# Mutating a nanobody against a Bragavirus superinfection exclusion protein

Target, the Bragavirus superinfection exclusion protein (possibly one domain of it): MIKVKILCDGRFTSLEGIQFPIEVYATPDCDNSACINVAQSQFIKLKGFDKSASTDSYYFTPREFSVIEE

Starting nanobody: QVKLQQSGGGLVQPGGSLRLSCAASESLSSFVVMGWYRQAPGNQRELVATIYHGGGIDYADSVKGRFTISRDNAKNTVYLQMNNLEPGDTAVYYCNLKKRSDPVGILSYWGQGTQVTVSS

Predicted starting complex, target first:
Amino acid sequence: MIKVKILCDGRFTSLEGIQFPIEVYATPDCDNSACINVAQSQFIKLKGFDKSASTDSYYFTPREFSVIEE
Amino acid sequence: QVKLQQSGGGLVQPGGSLRLSCAASESLSSFVVMGWYRQAPGNQRELVATIYHGGGIDYADSVKGRFTISRDNAKNTVYLQMNNLEPGDTAVYYCNLKKRSDPVGILSYWGQGTQVTVSS
């Protein structure tokens, strides 16, 4: 996993109300490694997220995040 | 369900040109990422070219300057113009279009594949 700064909600309705930017850990997408997947669990603490939500991840394109080098 | 219909491809001499087409059954504005991939026998599938909804474009180093990805929103079609073809470009080419699902997730759609053969 890589550390990234998410810059916007990606137009996902479930991320409305979250204040960006936010630092999370992401996995490069297997088809296009310039894109990333972020597990829903990384947003649960910040918003009373529906605990019945699937194991799906949020998908972000290169202009929607920046990589944080550690 | 989104359907992708590929066309183009075939046999061409080194130095030749081909244009691949990928027609979607819905508006291209629905997709966040549109790309072309290729796979030669015995190799892993490789990303060749990408166009993002916002207009950003990326190419694999092996095709920069020779290949051009484009789209025609009126025809719901993504193109790959391939110039100065080399034997190493021989592969099955696939289009891939992705759209975000609501409230979370990504849906991925693949074309059926088109053979490109560059004769030695």

The site spans target loops around G10–T13 and D29–C35, a strand bearing Y59, and a short helix at P62–E64. Initially, the binder's CDR1 rests against Y59, its CDR2 and framework meet the D29–C35 loop, and its CDR3 reaches from D31 across to T13.

All structures and binding effects here are a model's informed guesses rather than measurements. Residues are numbered sequentially along each chain, not by an antibody scheme. Each variant is built on and compared with the template, the best design so far.

## V33Y + G105V

Q: If you try V33Y + G105V in the binder, what predicted outcome would you anticipate?

A: A large decline, and the template stays. In the template, V33 in CDR1 lies against target Y59, and G105 in CDR3 shares a backbone hydrogen bond with target S57. Both mutations add bulk, but the variant cannot be placed reliably on the target, so contacts offer no explanation.

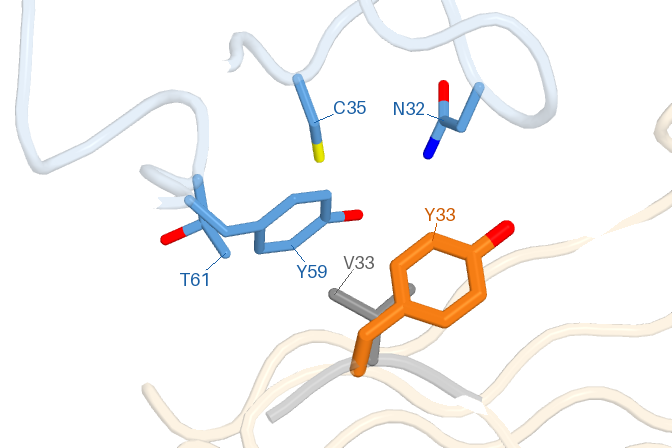
V33Y beside target N32, C35, Y59 and T61, with the old side chain gray, the new orange and target residues blue. Only one of the repeated predictions is pictured each time, with dashes for its possible hydrogen bonds; the text follows the consensus of the predictions, so the two can differ.

## H53Q + R100K

Q: How does H53Q + R100K compare with the template in predicted affinity?

A: It outperforms it and becomes the template. In CDR2, H53 only brushes target R11, and Q53 has no consistent partner here. In CDR3, K100 preserves arginine's positive charge, its salt bridge to target E64, its hydrogen bonds to the G10 and Y59 backbones, and its contact with F12. Binder V32 loses target Y59. The contacts do not explain the gain.

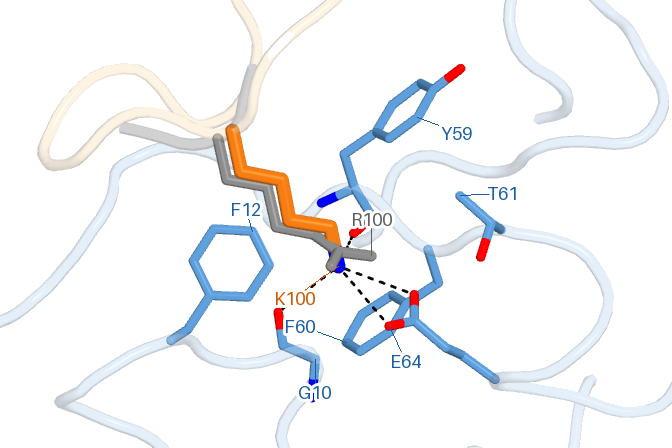
R100K among target G10, F12, Y59 and E64.

## V104S + G105K

Q: Does V104S + G105K tend to improve or spoil predicted binding?

A: It spoils it badly, and both are discarded. In CDR3, S104 gains a backbone hydrogen bond to target T55, which V104 only grazes. G105 sits lightly against target F12, T55, S57 and Y59, whereas K105 skims only F12. A long side chain may displace the loop, though the two mutations cannot be separated here.

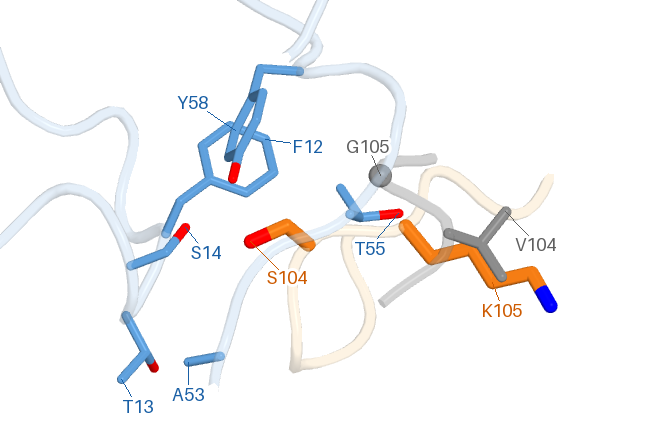
V104S + G105K near target F12, T13 and T55, with the old binder overlaid on the new pose.

## G56D + I106V

Q: What would you expect G56D + I106V to do to modelled binding?

A: Improve it, and both carry forward. In CDR2, G56 scarcely reaches target R63, while D56 forms a salt bridge with it, replacing a hydrogen bond from binder G54's backbone. In CDR3, the smaller V106 keeps isoleucine's contact with target Y59, and binder V32 regains that ring. The charge pair plausibly helps, but neither mutation is tested alone.

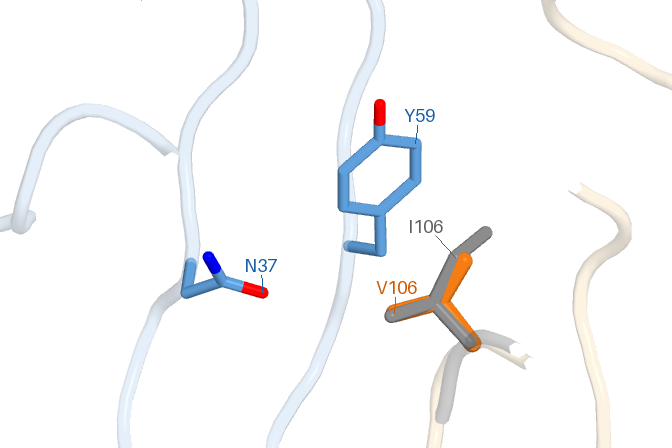
I106V beside target N37 and Y59.

## Y52R

Q: How does Y52R compare with the template in computed affinity?

A: It falls far short and is dropped. Y52 in CDR2 hydrogen-bonds to target N32 and lies against T61 and P62. Arginine retains only P62, and binder L47 also loses N32. A flexible, charged chain apparently cannot replace a ring that offers both a flat surface and a hydroxyl.

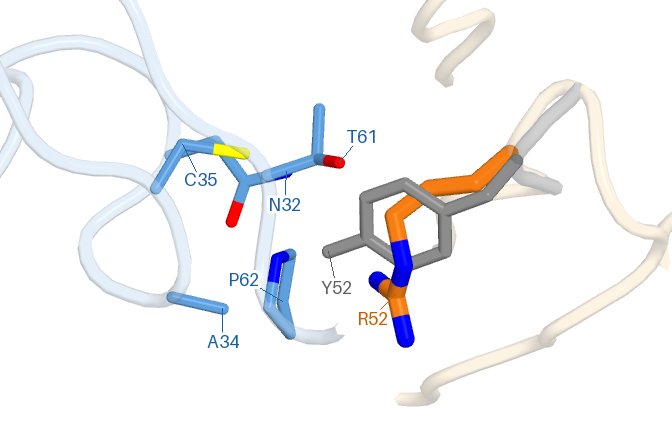
Y52R among target N32, C35, T61 and P62.

## K100R + V106P

Q: Is K100R + V106P predicted to help or harm binding?

A: To harm it greatly, so the template stands. In CDR3, R100 keeps lysine's hydrogen bonds and its salt bridge to target E64 but lies less closely against Y59, which P106 still touches as valine does. Binder V32 loses target T61. Such modest shifts hardly explain the drop, although proline might constrain the loop unfavorably.

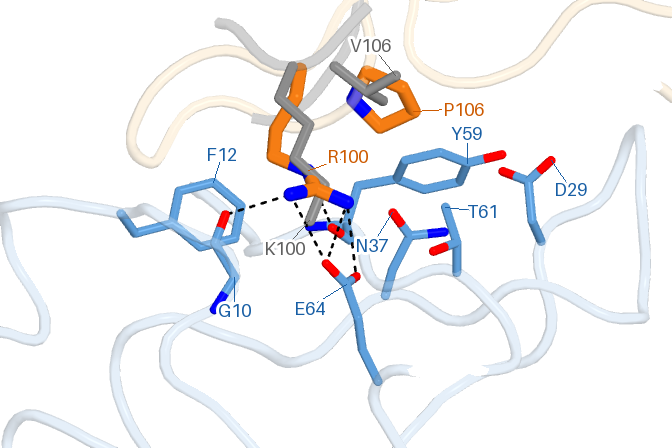
K100R + V106P with target G10, F12, Y59 and E64.

## D56E + G105Q

Q: If you try D56E + G105Q, what prediction would you anticipate?

A: A steep decline, and neither is kept. E56 in CDR2 preserves the salt bridge to target R63. Q105 in CDR3 retains only a faint touch on target F12, and binder K98 fits less closely against target D31. With the charge pair intact, the loss of glycine is the likelier cause.

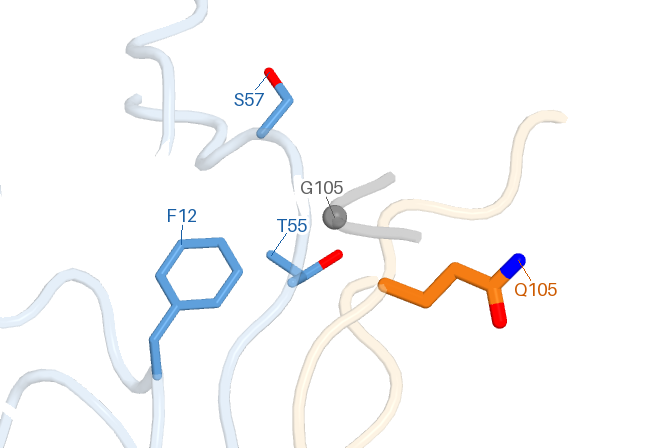
G105Q near target F12, T55 and S57.

## V32P

Q: How does V32P measure up to the template in predicted affinity?

A: It falls short and is set aside. V32 in CDR1 nestles against target Y59 and T61, while proline just grazes T61. Its ring, tied back to the backbone, probably covers this patch less well than valine's branched side chain.

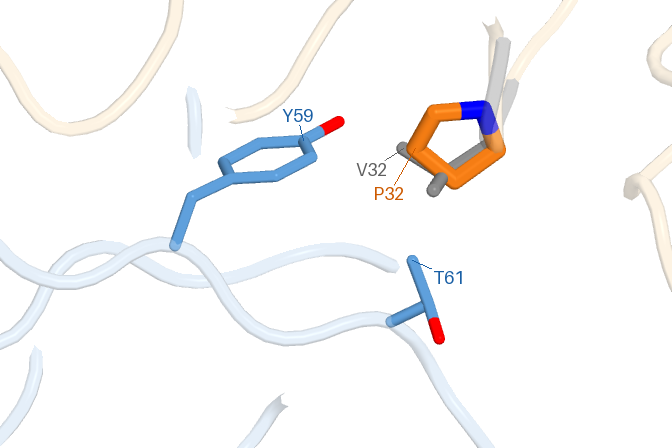
V32P beside target Y59 and T61.

## D56Y + V106P

Q: Does D56Y + V106P tend to improve or spoil modelled binding?

A: It spoils it severely, leaving the template unchanged. Y56 in CDR2 touches target R63 but lacks the charge for a salt bridge. P106 in CDR3 still meets target Y59, while binder K98 loosens against target D31 and gains a salt bridge to D29. Either the missing acid or the proline could be responsible.

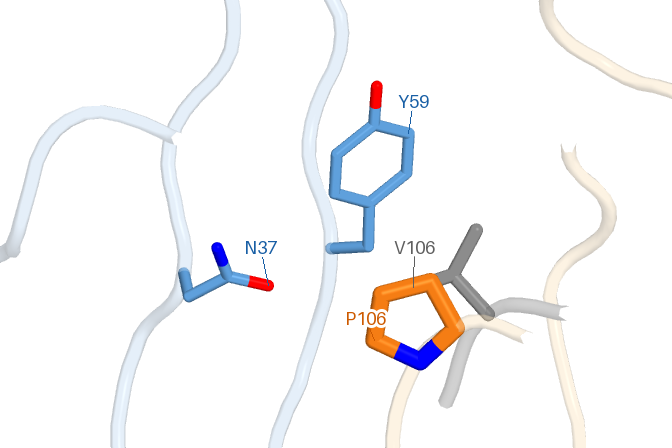
V106P beside target N37 and Y59.

## D56W + V106Y

Q: What outcome would you anticipate for D56W + V106Y in the model?

A: A decline, so both are dropped. W56 in CDR2 trades the salt bridge with target R63 for simple contact. Y106 in CDR3 stays against target Y59 and adds a hydrogen bond to D29. That bond may not repay the lost charge pair, though the separate effects are unknown.

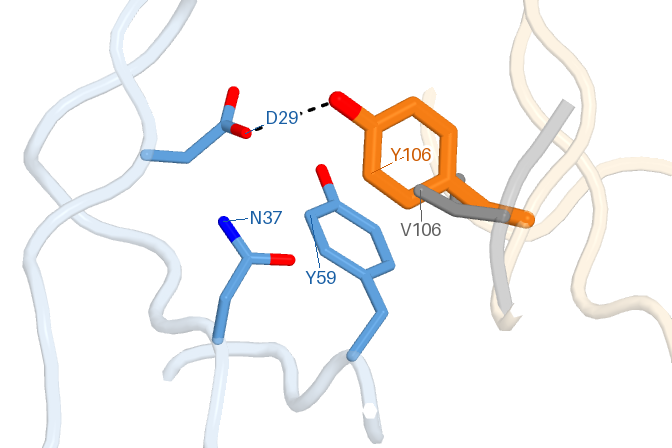
V106Y with target D29, N37 and Y59.

## G105K

Q: Where does G105K stand against the template in predicted affinity?

A: Far below it, so glycine stays. G105 lies lightly along target F12, T55, S57 and Y59, whereas lysine only skims target F12 and D56. Binder V32 loses target Y59, and K98 loosens against D31. This mutation suffices alone for a large drop, suggesting that CDR3 needs glycine's small size or backbone freedom here.

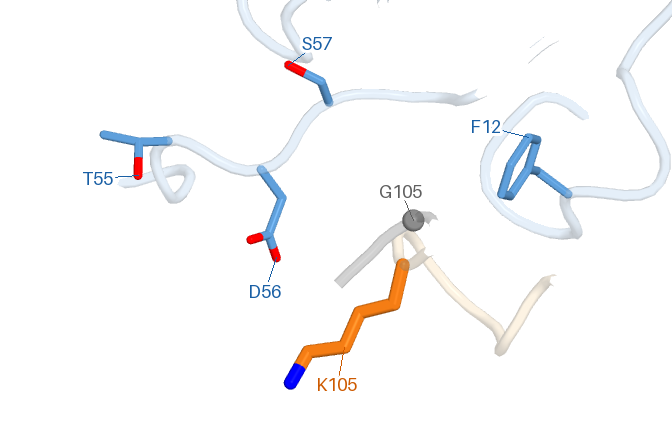
G105K among target F12, T55, D56 and S57.

## T50Q + Q53Y

Q: Is T50Q + Q53Y expected to strengthen or weaken binding?

A: To weaken it sharply, and neither is retained. In CDR2, Q50 hydrogen-bonds to target N32, which threonine hardly reaches, but Y53 gives up the hydrogen bond to target R11 that Q53 makes in the current template. Binder V33, L47 and K98 also lose close contact with target Y59, N32 and D31, respectively. One new bond seems poor compensation for this wider disturbance.

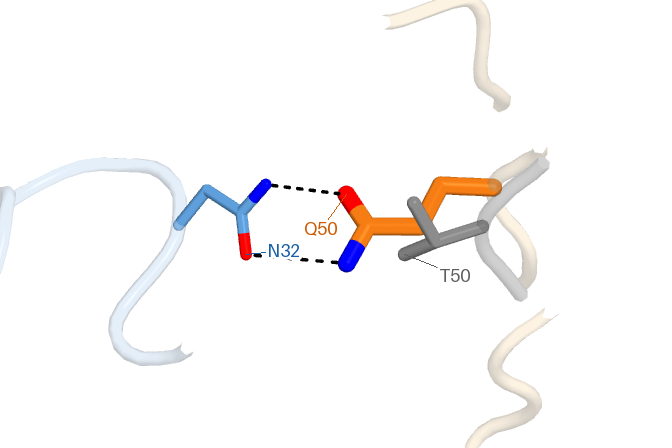
T50Q beside target N32.

## K98F + G105S

Q: If you try K98F + G105S, what computed outcome would you expect?

A: A large decline, and the template stays. In CDR3, F98 keeps lysine's contact with target Y59 but forfeits the salt bridge to D31. S105 loses even glycine's light contacts, and binder V32 leaves target Y59 and T61. Removing the charge and replacing the glycine are both plausible costs.

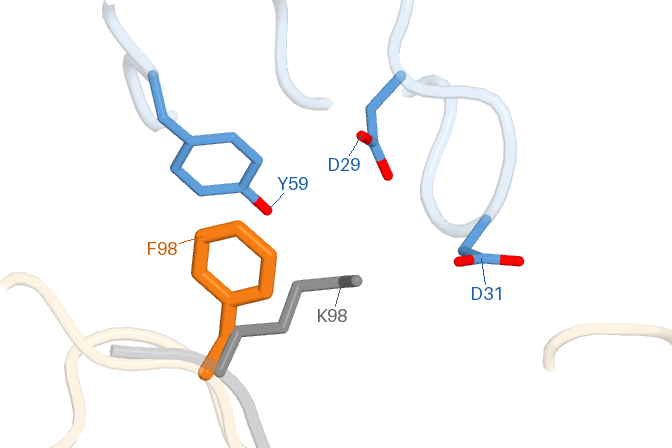
K98F with target D29, D31 and Y59.

## D102Q

Q: How does D102Q compare with the template in modelled affinity?

A: It matches it closely and is not adopted. In CDR3, D102 hydrogen-bonds to target T55. Glutamine bonds instead to T13 and the backbones of R11 and T13, and binder P103 gains contact with target S14. The exchange appears even, so a negative charge seems unnecessary here.

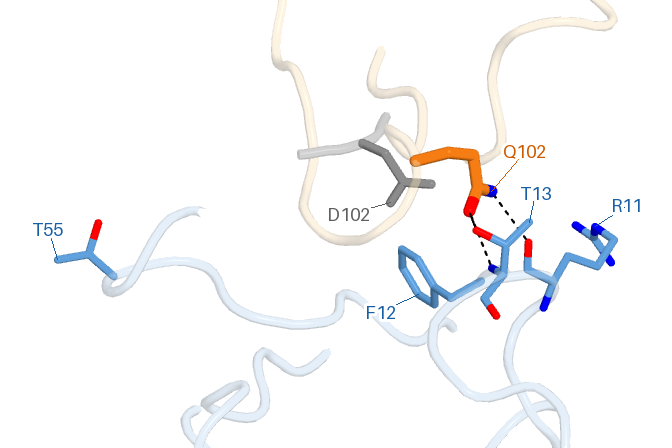
D102Q among target R11, F12, T13 and T55.

## D56N + G105Q

Q: Does D56N + G105Q tend to improve or spoil predicted binding?

A: It spoils it heavily, and both are discarded. N56 in CDR2 resembles aspartate in shape but, being neutral, touches target R63 without a salt bridge. Q105 in CDR3 only brushes target T55, while binder V32 and K98 loosen against target T61 and D31. The similar drop with D56E + G105Q suggests that losing glycine could be enough.

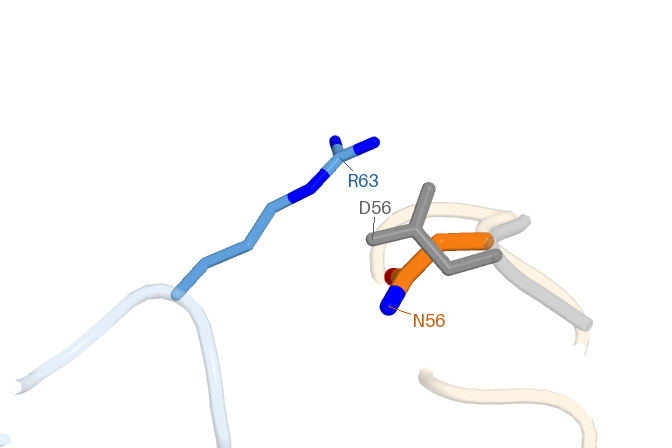
D56N beside target R63.

## P103I

Q: What would you anticipate from P103I for predicted binding?

A: An improvement, and it becomes the template. In CDR3, P103 shares a backbone hydrogen bond with target D56. The backbone of I103 bonds to target T55 instead, as does that of binder G105, although V32 loses target Y59. Removing proline frees a backbone NH and may let the loop settle better against T55.

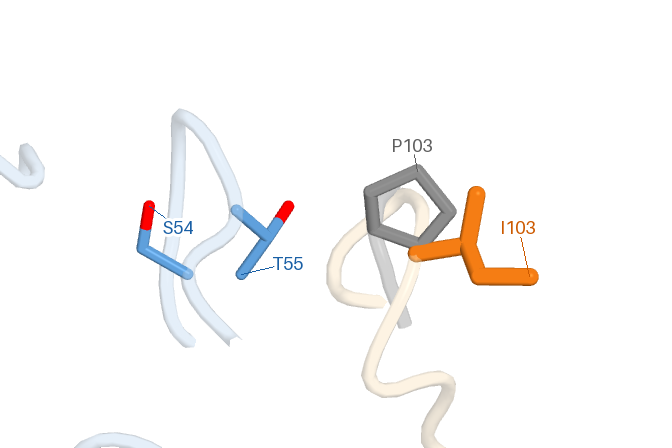
P103I near target S54 and T55.

## The resulting design

The best design overall carries H53Q + G56D + R100K + P103I + I106V. It is predicted to bind far better than the starting nanobody, with a confidently modelled interface.

Final sequence: QVKLQQSGGGLVQPGGSLRLSCAASESLSSFVVMGWYRQAPGNQRELVATIYQGGDIDYADSVKGRFTISRDNAKNTVYLQMNNLEPGDTAVYYCNLKKKSDIVGVLSYWGQGTQVTVSS

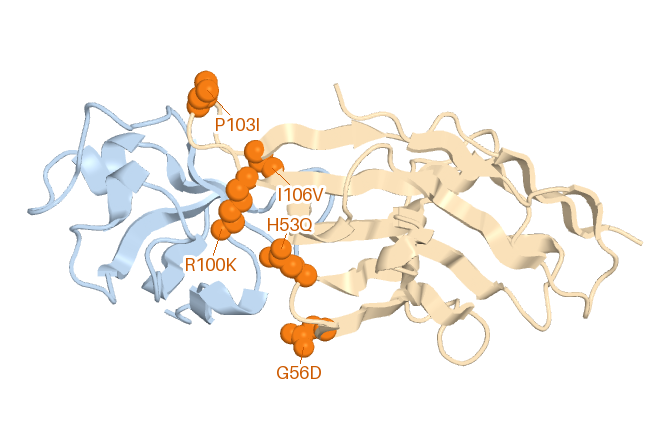
The final complex, with the target pale blue, the binder pale orange and the side chains that differ from the start as orange spheres.

## What this target wants from a binder

The predictions favor opposite charges facing the target's charged residues: binder K98 and framework R45 at D31, K100 at E64, and D56 at R63. These pairs recur in or define the final interface, though no single mutation isolates their value.

Around target Y59 and T61, the models favor compact hydrophobic side chains, with valines at binder positions 32, 33 and 106. Binder Y52 supplies a ring against target T61 and P62 and a hydrogen bond to N32, while Q53 offers a polar partner for R11. In CDR3, glycine at 105 and isoleucine at 103 let the backbone meet target T55, and position 102 accepts either aspartate or glutamine.

Above all, the predictions argue against replacing G105, since every variant that does so fares far worse. They also disfavor arginine at 52 and proline at 32 and, less certainly because other mutations accompany them, proline at 106 and neutral residues in place of D56 or K98.